Student: The target is the N-terminal domain-containing protein GspE of a bacterial type II secretion system.

Target sequence: MAIEEYEKRFGAIAVEQGYISLEQLLEAMKVQVTEDIEQKKHRPIGQILFELGYMSDSQIEEVLDLVVPKNG

Starting nanobody, numbered sequentially: QVKLQQSGGGLVQPGGSLRLSCAASESVGFDDAMGWYRQAPGNQRELVATIRISGYTKYADSVKGRFTISRDNAKNTVYLQMNNLEPGDTAVYYCNLDKVVNGKYRVDYWGQGTQVTVSS

Modelled complex:
């Protein structure tokens, strides 16, 4: 549940920042769920978006910092 | 509890080179970053370089062009190649893992520290 909440917040913020479209997010989410069910593995949504070519590693870092801010 | 085991370091003349290593006891995830910080006596700990599994690297301005961070994902190990060392690089170098835990928290893990001394 906590991991699913994190993935939703990451995706929503990435769309809000204009880095991806809702359609691109949904495509990545479909990949993620398919892997969870069929392969019993879980890749973070940011990794899937990076590997699909929809987000750069710097954009992913920016969104990650918004979702899980550094303390200190 | 992730453990970071550092190796390398030592005494070198100006212009010399050293290579530092840091092995993590657990797999490092895509959202995590590893890197190196350094601290000279009487100073605050400062960022030297970071690297992500994607290969995305960041460097402090003071070391750009002289230091190179790299990683071996199979060994959960990062390396810092330090070339053209200067007396100002003298410090204790700390390996860092900036880990995202449960998608909610960031936790810093630190290595034991490795002394690098550049003496003229």
């Amino acid at each position: 549940m906590a991991i699913e909440e994190y993935e939703k917040r990451f995706g929503a913020i990435a769309v809000e920042q204009g880095y991806i479209s809702l359609e691109q997010l949904l495509e990545a989410m479909k990949v993620q769920v398919t892997e969870d069910i069929e392969q019993k593995k879980h890749r973070p949504i940011g990794q899937i978006l990076f590997e699909l070519g929809y987000m750069s590693d710097s954009q992913i870092e920016e969104v990650l910092d918004l979702v899980v801010p550094k303390n200190g | 509890q992730v453990k970071l085991q550092q190796s390398g370091g030592g005494l070198v003349q100006p212009g010399g080179s050293l290579r530092l290593s840091c092995a993590a006891s657990e797999s490092v995830g895509f959202d995590d970053a590893m890197g190196w910080y350094r601290q000279a006596p009487g100073n605050q700990r400062e960022l030297v370089a970071t690297i992500r599994i994607s290969g995305y690297t960041k460097y402090a301005d003071s070391v750009k062009g002289r230091f190179t961070i790299s990683r071996d994902n199979a060994k959960n190990t990062v390396y810092l190649q330090m070339n053209n060392l200067e007396p100002g690089d003298t410090a204790v170098y700390y390996c860092n893992l900036d880990k995202v835990v449960n998608g909610k928290y960031r936790v810093d893990y630190w290595g034991q520290g490795t002394q690098v001394t550049v003496s003229s």

Tutor: All structures and outcomes here are computed predictions, untested by experiment.

Student: The first round is Y56W. The binder's Tyr56, in CDR2, rests against the target's Asp57, Ser58 and Glu61. Does the substitution strengthen its hold?

Tutor: No, predicted binding gets weaker, and no reliable pose emerges. The larger ring may fit this polar patch poorly. The starting design remains the baseline.

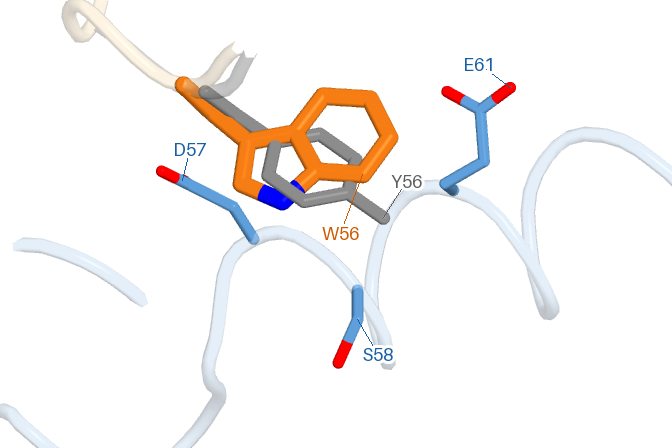
Y56W by target Asp57, Ser58 and Glu61, with the old side chain gray, the new one orange and target residues blue. The close-ups each come from a single predicted structure, whose polar contacts are dashed; some don't hold up in repeat predictions, and the text doesn't count them.

Student: Next is F30G+V100L+R106Y. In CDR1, Phe30 lies against target Gly46, Gln47, Phe50 and Ile60. In CDR3, Val100 touches target Leu64, while Arg106 pairs with Asp65, hydrogen-bonds to the Val68 backbone and brushes Lys70. How would you classify this variant?

Tutor: As strongly affinity-reducing in the prediction, with no dependable pose. Losing both a ring and a salt bridge could explain it, but no single substitution can be blamed.

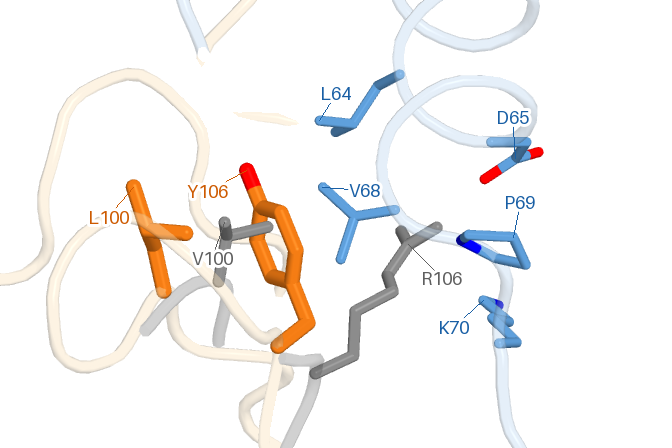
R106Y and V100L laid onto the earlier pose, near target Leu64, Asp65, Val68 and Lys70.

Student: Lys104 in CDR3 touches target Ala2. How would K104I change engagement?

Tutor: Predicted engagement is about unchanged. Isoleucine touches Ala2 too, so the charge seems dispensable. The baseline stands.

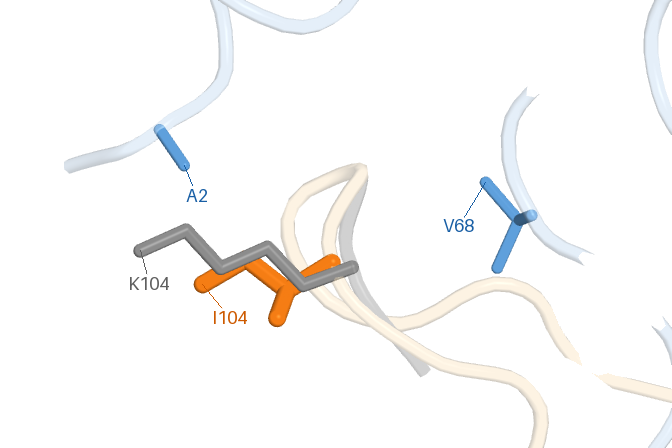
K104I with target Ala2 and Val68.

Student: Should V100I, at the valine touching target Leu64, count as a gain of binding?

Tutor: Yes, a predicted gain. Ile100 leans on target Tyr6 instead, its extra carbon perhaps helping it reach the ring. This becomes the baseline.

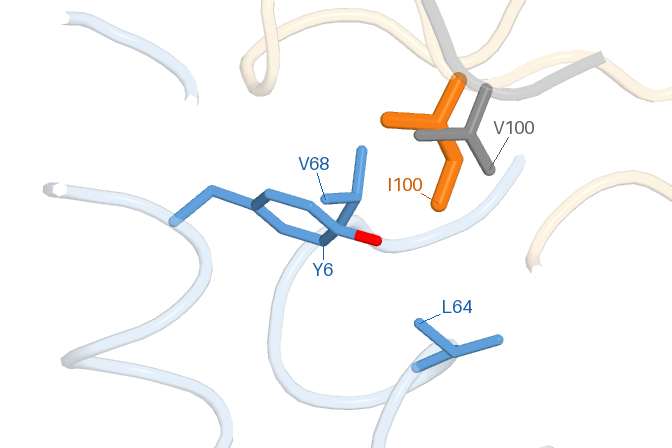
V100I with target Tyr6, Leu64 and Val68.

Student: Gly103 in CDR3 only grazes target Tyr6. With G103L, would the complex be more or less stable?

Tutor: Less stable, as modelled, so we keep glycine. Leucine meets target Ile3 and Tyr6, and those added contacts don't explain the decline.

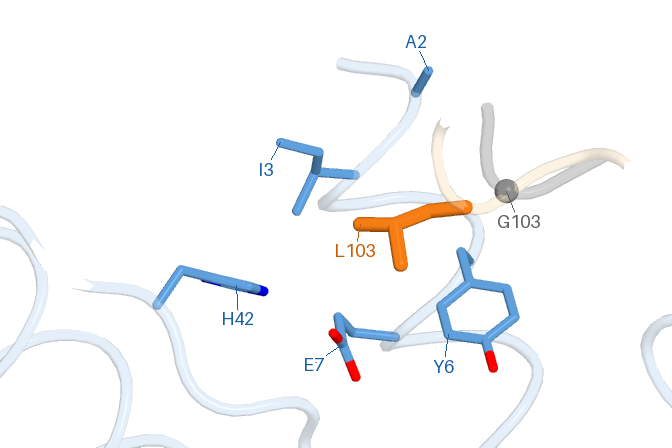
G103L near target Ile3, Tyr6 and Glu7.

Student: Suppose the baseline acquires Y56R, replacing the tyrosine against target Asp57, Ser58 and Glu61. Which way does binding move?

Tutor: Sharply downward, the prediction says. Yet arginine still touches Asp57 and Ser58 and forms a salt bridge with Glu61, while binder Ser54 settles against Asp57. Matching charges looks sensible, and the contacts leave the loss unexplained.

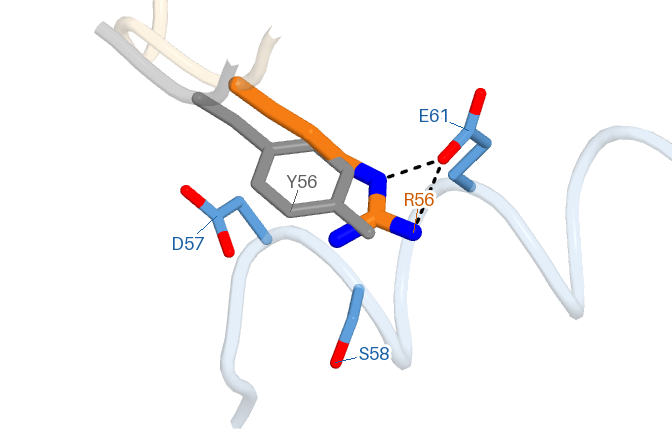
Y56R beside target Asp57, Ser58 and Glu61.

Student: Does Y56N, at that same tyrosine, strengthen the hold?

Tutor: No, predicted binding gets much weaker. Asparagine reaches only target Asp57. Binder Arg52 also loses its salt bridge to Glu61, and Arg106 its bond to the Val68 backbone, suggesting that the disturbance spreads. Tyrosine stays.

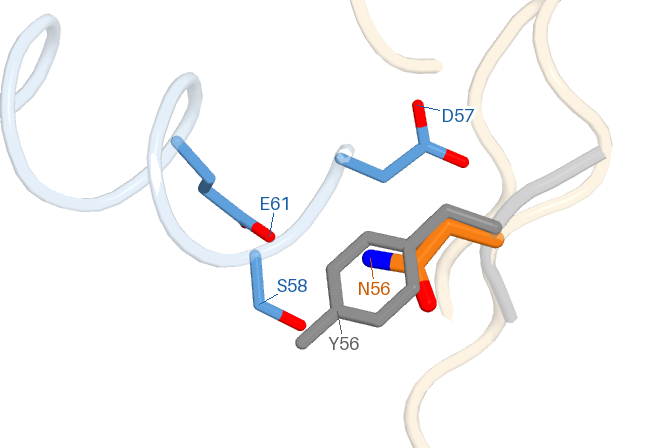
Y56N beside target Asp57, Ser58 and Glu61.

Student: Now D31Y+R52A+Y105W. Asp31 in CDR1 hydrogen-bonds to target Tyr6 and touches Pro44 and Leu64. Arg52 in CDR2 pairs with target Glu61, and Tyr105 in CDR3 skims Val68. How is this one classified?

Tutor: As strongly affinity-reducing, by prediction. Tyr31 nestles among target Tyr6, Phe10, Pro44, Gly46 and Leu64, hydrogen-bonding to Glu7 and the Gly46 backbone, while Trp105 still only skims Val68. But Ala52 hardly reaches Glu61, and binder Ser54 and Lys58 lose their bonds to Asp57 and Glu61. A loosened CDR2 may be responsible, though the substitutions aren't separated.

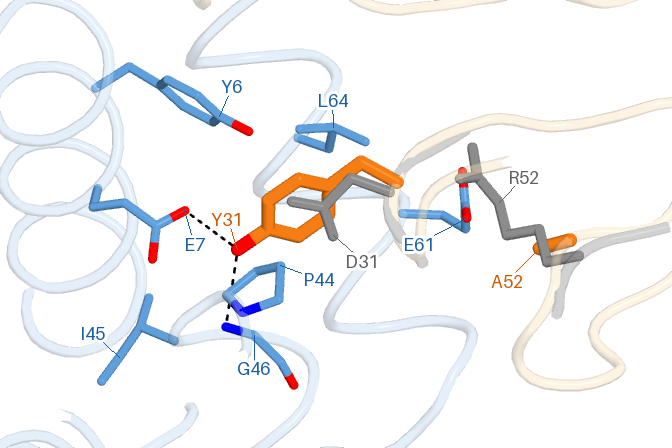
D31Y and R52A with target Tyr6, Glu7, Pro44, Gly46, Glu61 and Leu64.

Student: How would D31Y+Y56R+G103L change engagement? The baseline still has Asp31 by target Tyr6, Pro44 and Leu64, Tyr56 over Asp57, Ser58 and Glu61, and Gly103 grazing Tyr6.

Tutor: It strengthens predicted engagement, and all three enter the baseline. Tyr31 fits against target Phe10, Pro44, Gly46, Ile60 and Leu64 and bonds to the Gly46 backbone. Arg56 pairs with Glu61, and Leu103 covers Tyr6, Glu7 and Phe10. Binder Asn102 now meets Ile3, and Lys104 meets Tyr6 as Ile100 leaves it.

Y56R and G103L each scored as losses alone, so context evidently matters. Tyr31 and Leu103 may support each other around Phe10, but none of the three earns sole credit.

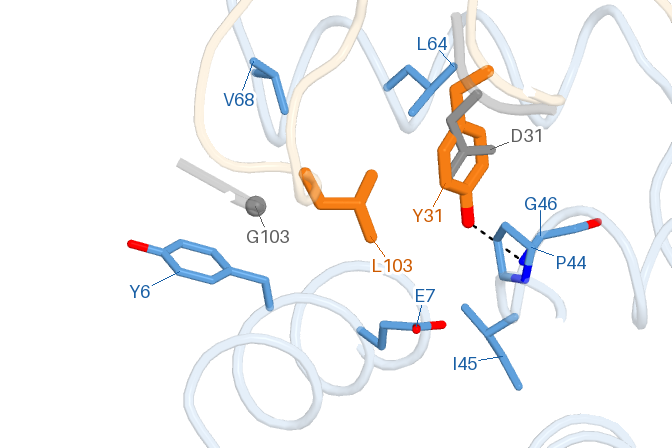
D31Y and G103L with target Tyr6, Glu7, Pro44, Gly46 and Leu64.

Student: Lys104 now rests on target Tyr6. Is K104E a gain of binding?

Tutor: No, it is predicted to be neutral. Glutamate keeps that contact despite the reversed charge, which suggests charge matters little here. We keep lysine.

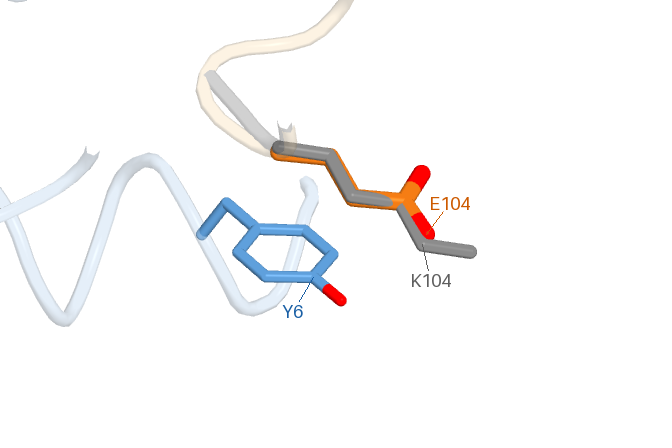
K104E beside target Tyr6.

Student: Y31V replaces the ring held by target Phe10, Pro44, Gly46, Ile60 and Leu64, and bonded to the Gly46 backbone. Is the complex more or less stable?

Tutor: Far less stable in the prediction, without a trustworthy pose. Valine is probably too short for the site, and it has no hydroxyl to offer.

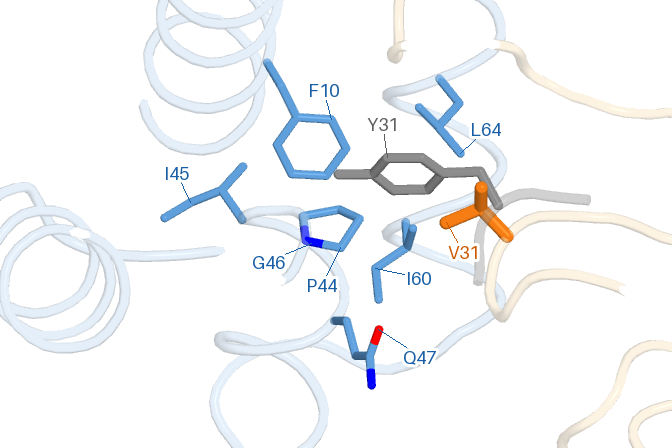
Y31V amid target Phe10, Pro44, Gly46, Ile60 and Leu64.

Student: Arg106 pairs with target Asp65, bonds to the Val68 backbone and touches Val68 and Lys70. Where would R106I move binding?

Tutor: Steeply downward, as computed. Isoleucine still touches Val68 and Lys70, and binder Ile100 picks up Leu64, but both polar links vanish. Nonpolar contact apparently cannot replace them.

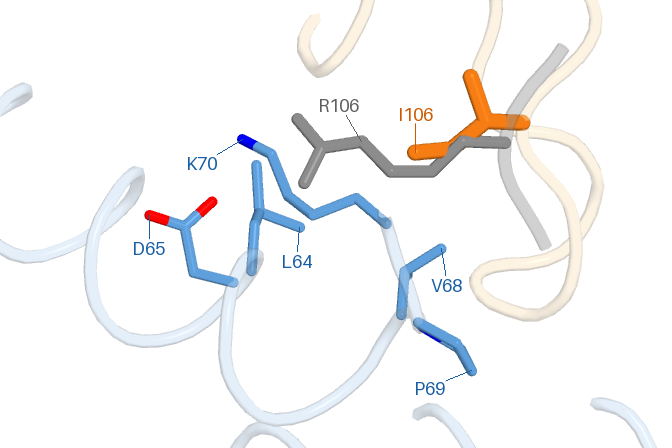
R106I near target Asp65, Val68 and Lys70.

Student: Ala33 in CDR1 has no steady contact with the target. Does A33T strengthen the hold?

Tutor: Yes, predicted binding strengthens, giving a new baseline. Threonine only grazes target Glu61, but binder Arg52 switches its salt bridge from Glu61 to Asp57, and Tyr31 slips off Phe10. The benefit may be indirect, through repositioned neighbours.

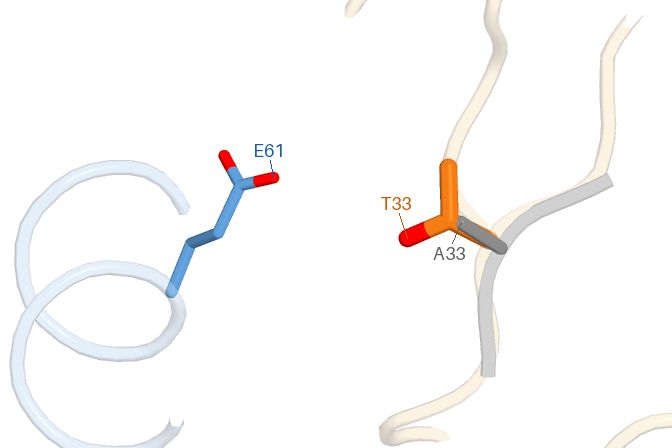
A33T near target Glu61.

Student: How would you classify F30N, at the ring against target Gly46, Gln47, Phe50 and Ile60?

Tutor: As severely affinity-reducing by prediction, with no convincing pose. A small polar amide likely cannot cover this largely hydrophobic surface, which also fits the earlier result with glycine here.

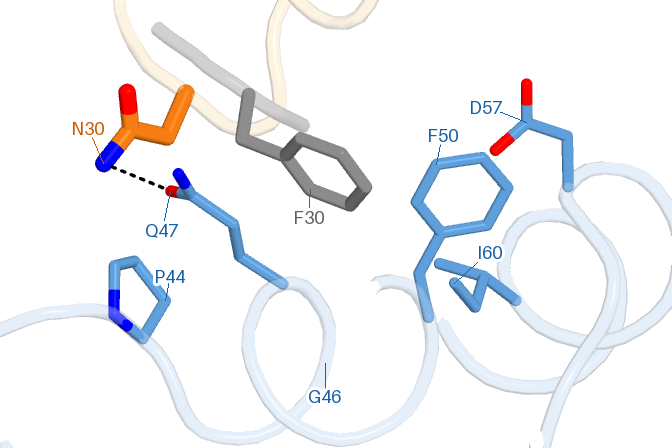
F30N near target Gly46, Gln47, Phe50 and Ile60.

Student: How would R106Y alone change engagement? The arginine holds target Asp65 and the Val68 backbone, but lies near the like-charged Lys70.

Tutor: It weakens predicted engagement. Tyrosine touches Val68 and Lys70 and hydrogen-bonds to the latter, but gives up both of arginine's links. Binder Ile100 gains Leu64, while Arg52 leaves Glu61. Those links seem worth the nearby repulsion, so arginine stays.

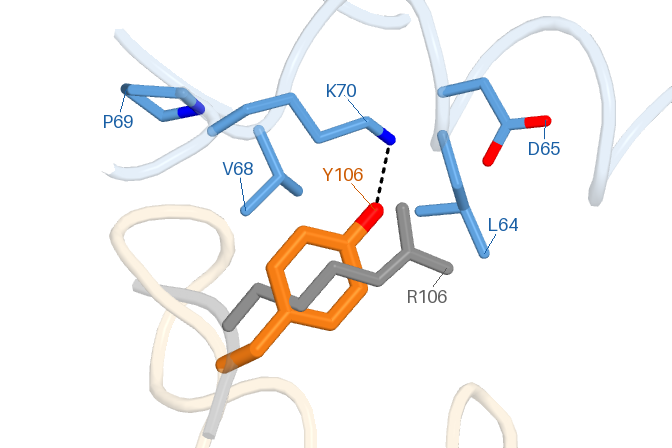
R106Y near target Asp65, Val68 and Lys70.

Student: Should K104R, at the lysine on target Tyr6, count as a gain?

Tutor: No, predicted binding is neutral. Arginine rests on Tyr6 just as lysine does, and the baseline is unchanged.

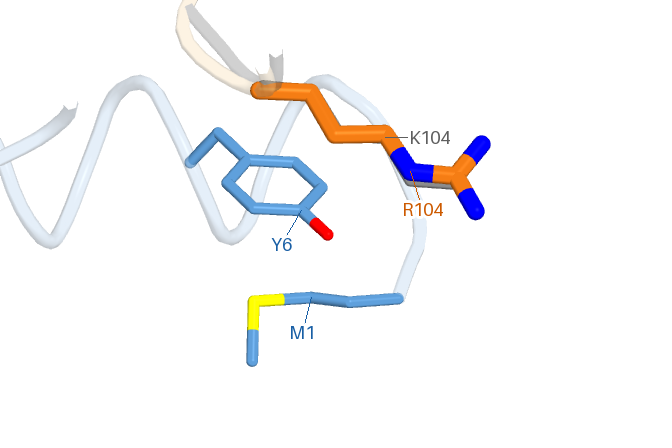
K104R with target Met1 and Tyr6.

Student: Tyr31 now touches target Pro44, Gly46, Ile60 and Leu64, still bonding to the Gly46 backbone. What does Y31Q do to stability?

Tutor: The modelled complex is less stable. Glutamine keeps only Pro44 and Leu64, and binder Phe30 loses Gly46. The slimmer side chain probably leaves the site underfilled.

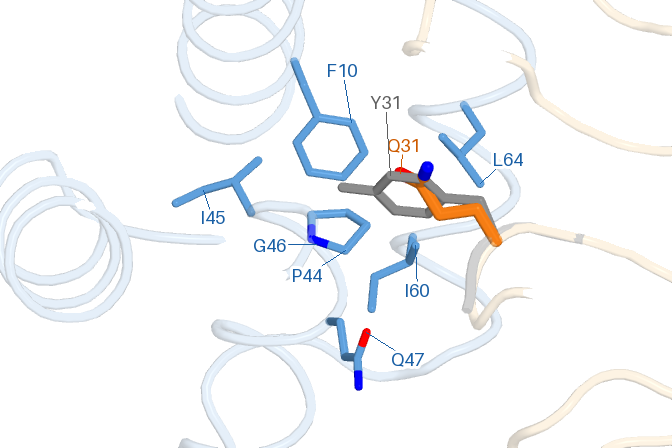
Y31Q amid target Pro44, Gly46, Ile60 and Leu64.

Student: If that same tyrosine loses its hydroxyl, through Y31F, which way does binding go?

Tutor: Far downward, in the prediction. Phenylalanine touches the same target residues, but the backbone hydrogen bond disappears and binder Phe30 again loses Gly46. The hydroxyl therefore seems important, although the contacts don't explain why glutamine, also lacking that bond, suffers less.

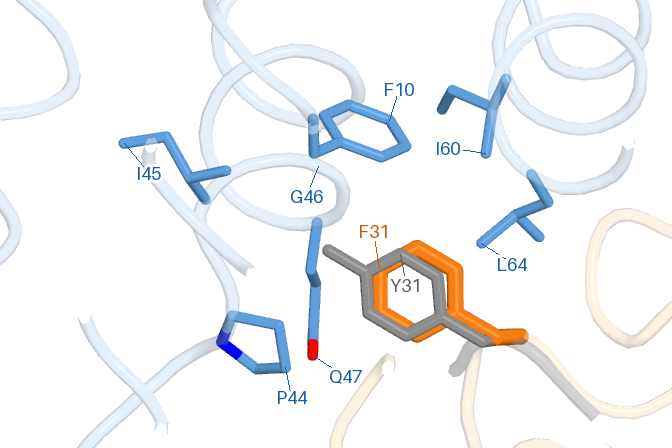
Y31F amid target Pro44, Gly46, Ile60 and Leu64.

Student: With Thr33 now in the baseline, does Y31V at that tyrosine strengthen the hold?

Tutor: No, predicted binding is again much weaker. Valine reaches only target Leu64. Binder Ile100 gains Leu64 too, but Leu103 loses Phe10, suggesting that the tyrosine also helps seat CDR3.

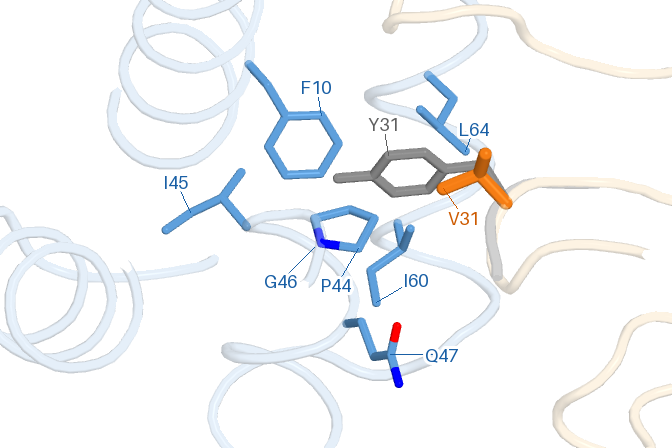
Y31V amid target Phe10, Pro44, Gly46, Ile60 and Leu64.

Student: Which design is best overall?

Tutor: The one carrying D31Y+A33T+Y56R+V100I+G103L, predicted to bind far better than the start, with a confidently modelled interface.

Its sequence is: QVKLQQSGGGLVQPGGSLRLSCAASESVGFYDTMGWYRQAPGNQRELVATIRISGRTKYADSVKGRFTISRDNAKNTVYLQMNNLEPGDTAVYYCNLDKIVNLKYRVDYWGQGTQVTVSS

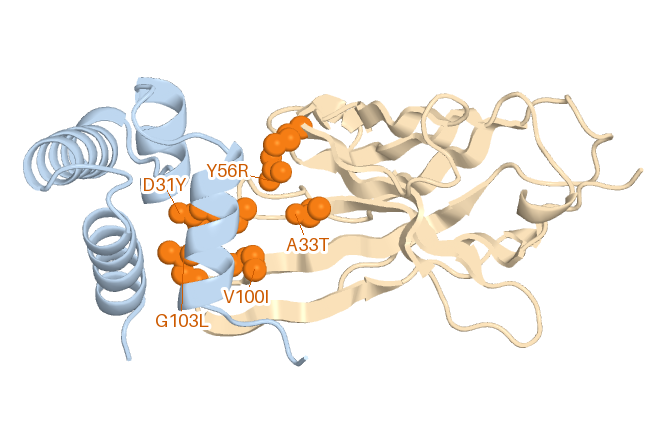
The final complex, with the target pale blue, the binder pale orange and side chains differing from the start as orange spheres.

Student: So what does this target want from a binder?

Tutor: The predictions favor two aromatic residues in CDR1: Phe30 against target Gly46, Gln47, Phe50 and Ile60, and Tyr31 among Pro44, Ile60 and Leu64, its hydroxyl available to the Gly46 backbone. In CDR2 they favor Arg52, Arg56 and Lys58 facing the acidic Asp57 and Glu61, with Ser54 bonding to Asp57. In CDR3 they favor Arg106 holding Asp65 and the Val68 backbone, and Leu103 over Tyr6, Glu7 and Phe10.

Thr33 and Ile100 each help in the predictions despite little direct contact in the final complex, while position 104 tolerates varied side chains. Avoid shrinking 30 or 31, removing the Tyr31 hydroxyl, neutralizing 106, or putting tryptophan or asparagine at 56. Arg56 and Leu103 are favored only when introduced together with Tyr31, so judge them as a set.